Side-chain swaps in a nanobody against cysteine-rich DPF motif domain-containing protein 1

The target was cysteine-rich DPF motif domain-containing protein 1: MDLEESRPKGVFECELCRLSVPYTYFGQRPPNSHSVVLLEQCFITKDPFTPDKEKFLILGSPCSLCEKAVCVGTECSLFYSKRFCLPCVLQHRDDFPPEIQQEVDKRKAQKKS

The starting binder was a nanobody, numbered sequentially along its chain: QVQLVESGGGLVQPGGSLRLSCAASGFPPEFLSDDYMGWFRQAPGQGLEAVAAINLVSGRTYYADSVKGRFTISRDNSKNTLYLQMNSLRAEDTAVYYCAALRELPDNPRARNLYWGQGTLVTVSS

A model of the two together, with the target as the first chain:
Amino acid sequence: MDLEESRPKGVFECELCRLSVPYTYFGQRPPNSHSVVLLEQCFITKDPFTPDKEKFLILGSPCSLCEKAVCVGTECSLFYSKRFCLPCVLQHRDDFPPEIQQEVDKRKAQKKS
Amino acid sequence: QVQLVESGGGLVQPGGSLRLSCAASGFPPEFLSDDYMGWFRQAPGQGLEAVAAINLVSGRTYYADSVKGRFTISRDNSKNTLYLQMNSLRAEDTAVYYCAALRELPDNPRARNLYWGQGTLVTVSS
Repeated sequence: MDLEESRPKGVFECELCRLSVPYTYFGQRPPNSHSVVLLEQCFITKDPFTPDKEKFLILGSPCSLCEKAVCVGTECSLFYSKRFCLPCVLQHRDDFPPEIQQEVDKRKAQKKS
Repeated sequence: QVQLVESGGGLVQPGGSLRLSCAASGFPPEFLSDDYMGWFRQAPGQGLEAVAAINLVSGRTYYADSVKGRFTISRDNSKNTLYLQMNSLRAEDTAVYYCAALRELPDNPRARNLYWGQGTLVTVSS
């Protein structure tokens, strides 16, 4: 129905890249999705590319270390069991496996070049 | 992990054309039926707008009404590269354009992560 709306609950803003997008839900149990429980609280919006009302997009999550809201973009965060912003991964390098350390260093080097 | 690297932005006059490219890496060998790549844009002071998308399995395309007939999304499977051909550009097309990937989560077929690159600025001005 074209009159049905998922009204925005607020605006998600990535604290690193400043991407700003309306979201419809924040939490672990997305509305309109059967038996879905997310591993962490996520900012969720409706998927604009499908008519399936049960599909949703994850915009981002609070960083598991500093709690800044960060988007899923590769220059802002990475997922390793939970979402971490790249600055926290760099600051806490020794807490991450070598593969993650190498990945974040590569992303940082590419940004400066 | 998925990595997206955009290129092709710049300054162009109204009525001009520009071609954006997005090199994608880190995709698993199999795509799921609801995996997409696409382009989003964000104009100054405005929210994110979905511009165009293509399903990675079926090839079905989607375009925002504001760009239909002027923009064409395409993909080169041999190079794993996504393109956006932008013709008849207007001042209102000025925005940061993001290449994006929508991936189903391995353990949740109803959820998708939205990944996007650094963005590339397109300015349409005289």

Nothing here was measured in an experiment; structures and binding effects alike were computed.

The first candidate swapped the binder's aspartate 34 to leucine and arginine 112 to methionine. Asp34, in CDR1, had formed a salt bridge with the target's Lys55. Arg112, in CDR3, had formed one with the target's Asp47, along with backbone hydrogen bonds to Phe56 and Ile58. Relative to the start, predicted binding deteriorated. No reliable bound structure emerged, possibly because two charge pairs had been removed at once.

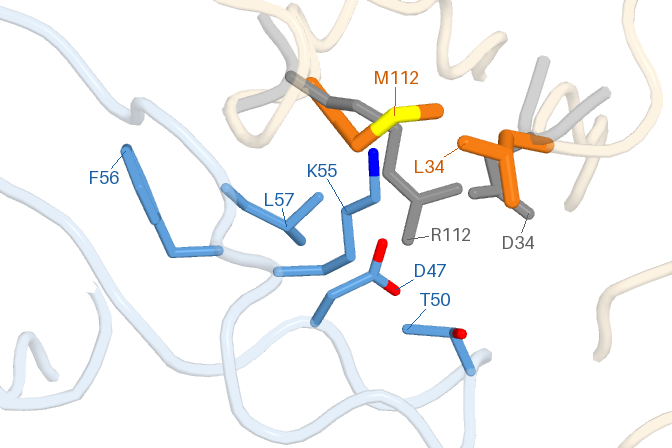
Arginine 112 to methionine and aspartate 34 to leucine, with old side chains gray, new ones orange and target residues, including Asp47 and Lys55, blue. Only one of the repeated predictions is pictured each time, with dashes for its possible hydrogen bonds; the description keeps to bonds found in a majority of the models.

The next candidate swapped tyrosine 36 to arginine in CDR1 and aspartate 107 to tyrosine in CDR3. Tyr36 had only grazed the target's Phe49, and Asp107 had no steady partner. The computed verdict on binding was a large improvement, and this became the best design so far. Arg36 formed a salt bridge with the target's Asp47, while the binder's Arg112 gave up that partner and lay against the target's Lys55. Tyr107 made no consistent contact, so the new charge pair was the likelier explanation, although neither swap was tested alone.

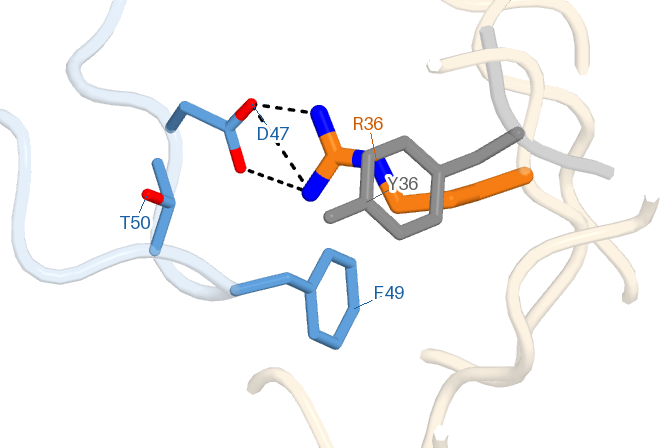
Tyrosine 36 to arginine, with the target's Asp47, Phe49 and Thr50.

Asparagine 113 to phenylalanine changed a CDR3 residue that had rested on the target's Val72. In terms of predicted binding, this was a step backward from the best design so far. The ring touched the target's Ile58 as well as Val72, and the binder's Gln3 gained a hydrogen bond to the target's Gln110. These added contacts did not explain the loss.

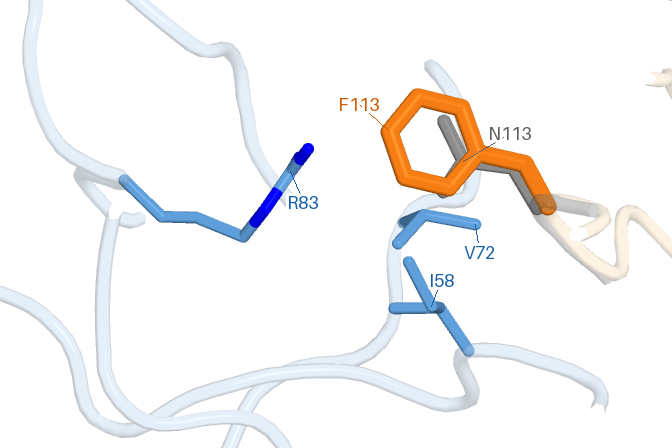
Asparagine 113 to phenylalanine, with the target's Ile58, Val72 and Arg83.

Tyrosine 115 to tryptophan enlarged a CDR3 ring that had lain against the target's loop residues Val72 and Gly73. Taken on its own, the swap appeared to strongly disfavor modelled binding. The binder could not be placed with confidence, perhaps because the larger indole did not fit against that loop.

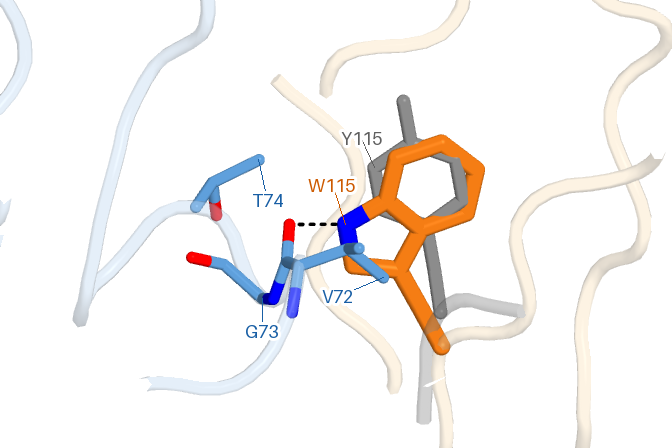
Tyrosine 115 to tryptophan, with the target's Val72, Gly73 and Thr74.

Another candidate combined alanine 53 to tryptophan, alanine 111 to isoleucine, arginine 112 to methionine and leucine 114 to phenylalanine. Ala53, in CDR2, had touched the target's Phe49, and the other three had lined the target's strand from Phe56 to Leu59. Compared with the best design so far, its predicted binding was judged far worse. There was no dependable pose. Added bulk could have crowded either surface, but no single swap could be blamed.

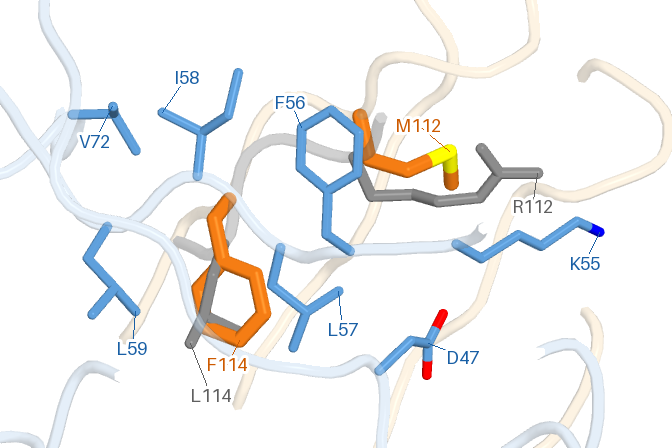
Arginine 112 to methionine and leucine 114 to phenylalanine, overlaid on the earlier pose beside the target's Lys55 to Leu59.

Alanine 111 to leucine came paired with tyrosine 115 to threonine. Ala111 had sat against the target's Phe56 and Ile58, and Tyr115 against its Val72 and Gly73. According to the prediction, the pair made the binder far worse at holding the target. Leu111 additionally reached the target's Leu38, but Thr115 only brushed its Thr74. The binder's Asn113 lost the target's Val72, and its Leu114 lost both the contact with Leu59 and the backbone hydrogen bond to Ile58. This end of CDR3 seemed to have loosened.

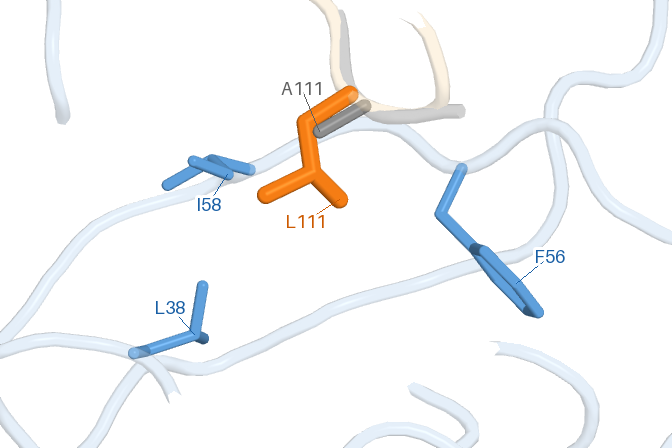
Alanine 111 to leucine, with the target's Leu38, Phe56 and Ile58.

Next came tyrosine 62 to leucine, tyrosine 107 to isoleucine, arginine 112 to leucine and leucine 114 to tyrosine. Tyr62, in CDR2, had contacted the target's Phe49, Tyr107 had no regular partner, and Arg112 and Leu114 had both touched the target's Leu57. Against the best design so far, computed binding deteriorated sharply. No trustworthy complex resulted. Losing a ring beside Phe49 or adding one against the strand could each have contributed.

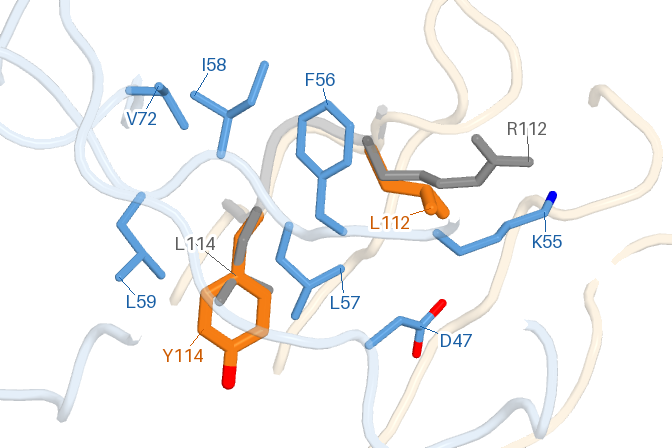
Arginine 112 to leucine and leucine 114 to tyrosine, with the target's Lys55 to Leu59.

A further candidate swapped alanine 53 to glutamate, proline 109 to leucine, arginine 110 to phenylalanine and leucine 114 to asparagine. On the target, Ala53 had met Phe49, Pro109 had skimmed Lys55, Arg110 had held Glu54 and Phe56, and Leu114 had covered Leu57 and Leu59. The predicted verdict was much weaker binding. The pose was uncertain, plausibly because the swaps removed a salt bridge to Glu54 and put polar groups against two hydrophobic patches.

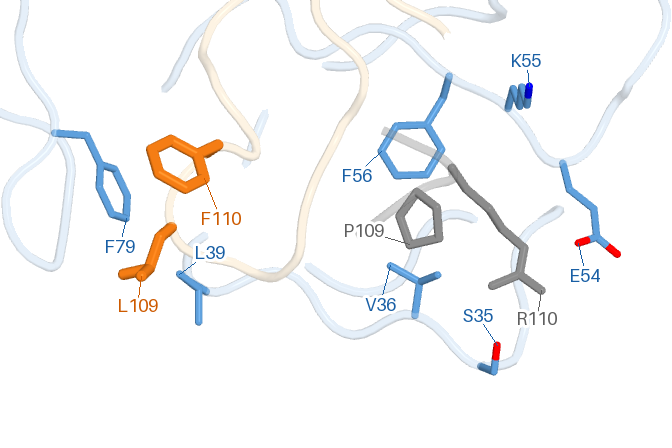
Arginine 110 to phenylalanine and proline 109 to leucine, overlaid on the earlier pose near the target's Val36, Glu54, Lys55 and Phe56.

Within CDR3, one candidate combined tyrosine 107 to phenylalanine, asparagine 108 to phenylalanine, asparagine 113 to aspartate and tyrosine 115 to isoleucine. Tyr107 had lacked a stable contact, Asn108 had touched the target's Val36, and Asn113 and Tyr115 had shared its Val72. For modelled binding, this was a long step backward. No convincing placement was found. Losing the Tyr115 ring was one possible cause, though it could not be separated from the others.

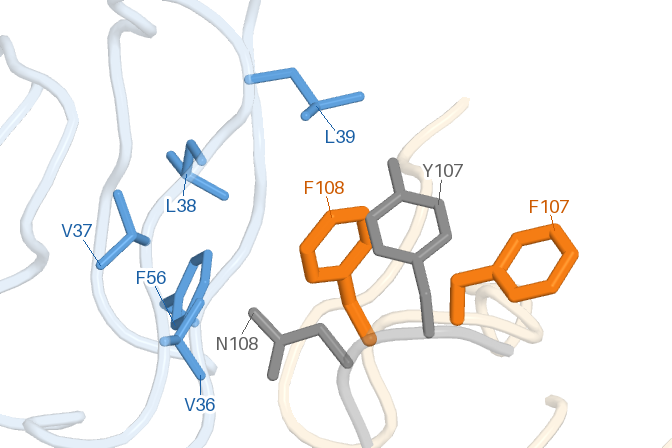
Asparagine 108 and tyrosine 107, each to phenylalanine, with the target's Val36 to Leu39 and Phe56.

Alanine 53 to proline, arginine 110 to aspartate, asparagine 113 to tyrosine and tyrosine 115 to arginine followed. On the target, Ala53 had contacted Phe49, Arg110 had paired with Glu54, and the other two had leaned on Val72. Taken together, the swaps appeared to weigh heavily against predicted binding. The bound arrangement was unresolved, but Asp110 could have repelled the glutamate that arginine had attracted.

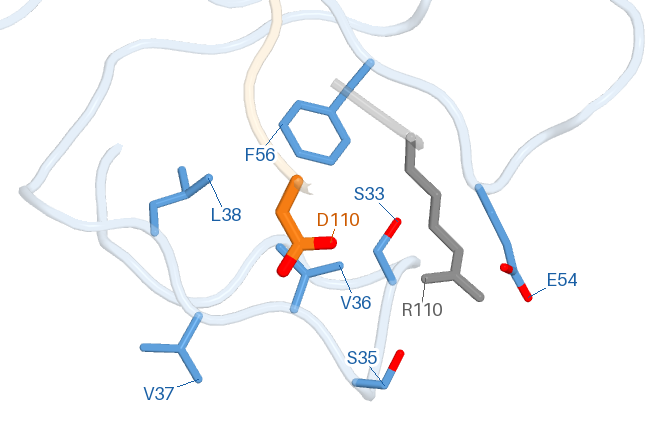
Arginine 110 to aspartate, overlaid on the earlier pose near the target's Val36, Glu54 and Phe56.

The next candidate swapped arginine 36 to tryptophan and arginine 112 to phenylalanine. Arg36 had bridged to the target's Asp47, while Arg112 had lain against its Leu57 and the like-charged Lys55. Set against the best design so far, its computed binding was judged far worse. No reliable pose emerged. Both arginines that had at some point paired with Asp47 were gone, which may have left that charge unsatisfied.

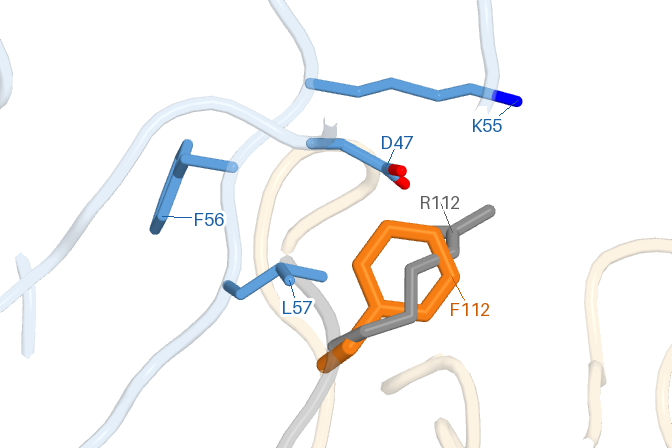
Arginine 112 to phenylalanine, overlaid on the earlier pose near the target's Asp47, Lys55 and Leu57.

Arginine 110 to isoleucine was tried with asparagine 113 to valine. Arg110 had made a salt bridge to the target's Glu54 and a backbone hydrogen bond to its Phe56, and Asn113 had touched its Val72. The prediction made this binder much worse at holding the target. Val113 kept its partner, while Ile110 lay on the target's Val36 and Phe56 without either polar link. Framework contacts with the target's Leu19, Val21 and Thr74 also disappeared. Hydrophobic contact apparently could not replace the arginine's anchoring, though Val113 may have contributed.

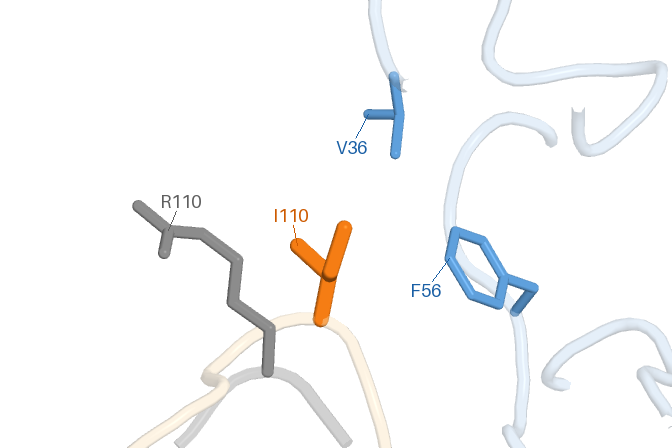
Arginine 110 to isoleucine near the target's Val36 and Phe56, with the old binder overlaid on the new pose.

Leucine 114 to isoleucine altered a residue that had covered the target's Leu57 and Leu59 and made a backbone hydrogen bond to Ile58. Relative to the best design so far, predicted binding improved, and the swap was carried forward. Ile114 kept the same contacts, while the binder's Tyr98 lost the target's Leu19. The contacts did not explain the gain, but a beta-branched side chain may have suited the extended backbone needed for strand pairing.

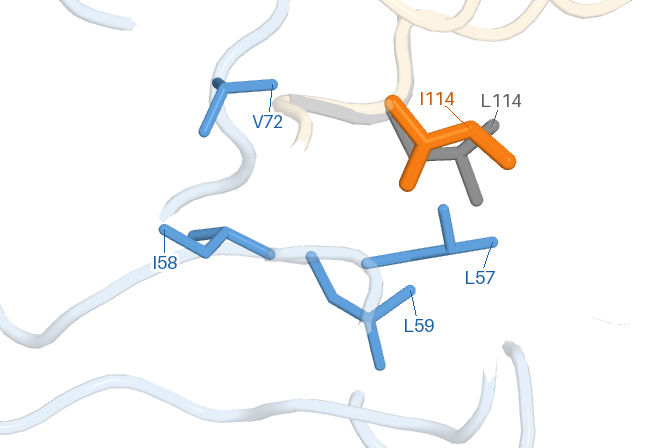
Leucine 114 to isoleucine, with the target's Leu57, Ile58, Leu59 and Val72.

On that background came proline 28 to serine, valine 57 to isoleucine, leucine 105 to valine and arginine 112 to tyrosine. The binder's Pro28 and Val57 had no lasting contacts, Leu105 had grazed the target's Ile58, and Arg112 had pressed against its Lys55 and Leu57. The modelled verdict was improved binding, and all four swaps were kept. Tyr112 preserved that packing and the backbone hydrogen bonds without setting a positive charge beside Lys55. The other three gained no contacts, so relief of repulsion was a plausible reason, though it was not isolated.

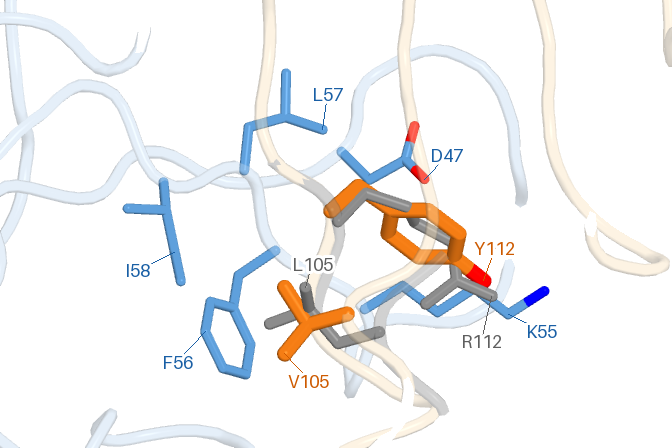
Arginine 112 to tyrosine and leucine 105 to valine, with the target's Asp47 and Lys55 to Ile58.

Another candidate swapped leucine 32 to glycine in CDR1, and arginine 103 to leucine, glutamate 104 to glutamine and proline 106 to serine in CDR3. None had steadily touched the target. In terms of predicted binding, this was neither a clear gain nor a clear loss, and it was not kept. The new residues also made no steady contacts, which probably explained the tolerance.

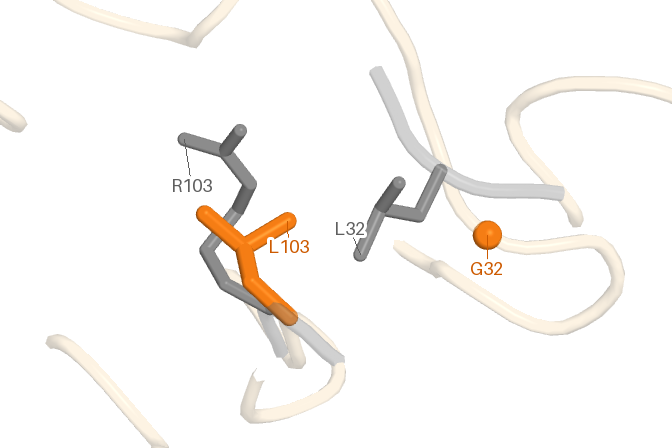
Leucine 32 to glycine and arginine 103 to leucine, with no target residue near enough to draw.

Alanine 111 to leucine was then tried alone, where the methyl group had met the target's Phe56 and Ile58. On its own, it appeared to disfavor computed binding. Leu111 added the target's Val36 and Leu38, but the binder's Tyr107, Asn113 and Tyr115 lost the target's Leu39, Val72 and Gly73, respectively. The larger side chain probably displaced its neighbors.

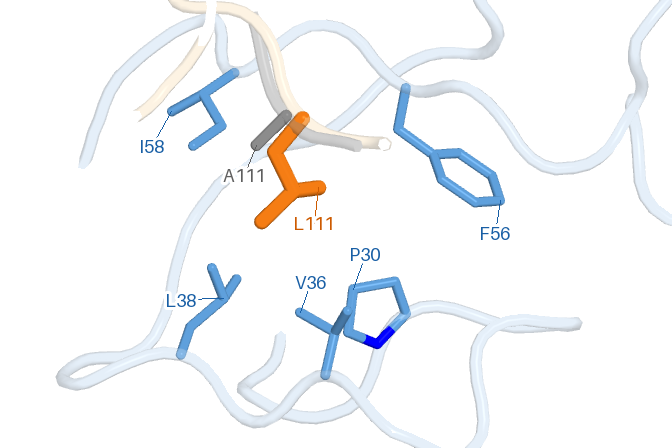
Alanine 111 to leucine, with the target's Val36, Leu38, Phe56 and Ile58.

The best design overall carried Ser28, Arg36, Ile57, Val105, Tyr107, Tyr112 and Ile114, and was predicted to bind far better than the start: QVQLVESGGGLVQPGGSLRLSCAASGFSPEFLSDDRMGWFRQAPGQGLEAVAAINLISGRTYYADSVKGRFTISRDNSKNTLYLQMNSLRAEDTAVYYCAALREVPYNPRAYNIYWGQGTLVTVSS

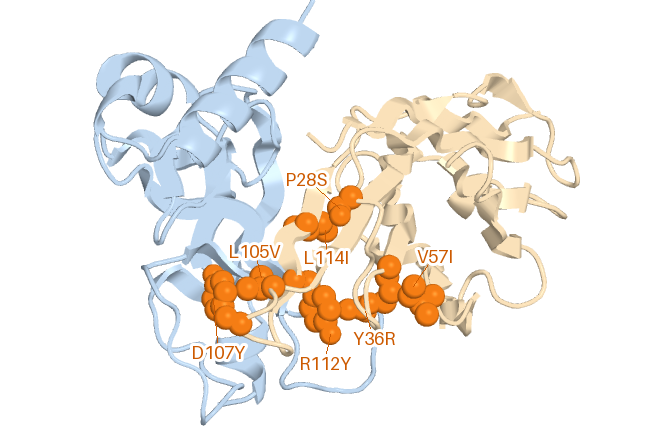
The final complex, with the target pale blue, the binder pale orange and side chains that differ from the start as orange spheres.

The predictions favored a CDR3 whose backbone, at positions 110, 112 and 114, paired with the target's strand at Phe56 and Ile58. Along it they preferred arginine at 110 for the target's Glu54, a small alanine at 111, uncharged tyrosine at 112 beside its Lys55, isoleucine at 114 over its Leu57 and Leu59, and Asn113 and Tyr115 against its Val72. Around this core, the binder's Asp34 and Arg36 paired with the target's Lys55 and Asp47. The binder's Phe40, Ala50, Ala53, Tyr62 and Leu102 enclosed the target's Phe49, and Tyr107 ultimately reached the target's Leu39 and Phe79.

Single swaps argued against extra bulk at binder positions 111, 113 and 115, even where it added contacts. Combined swaps argued, less directly, against removing the salt bridges or disturbing the hydrophobic packing around the target's Phe49.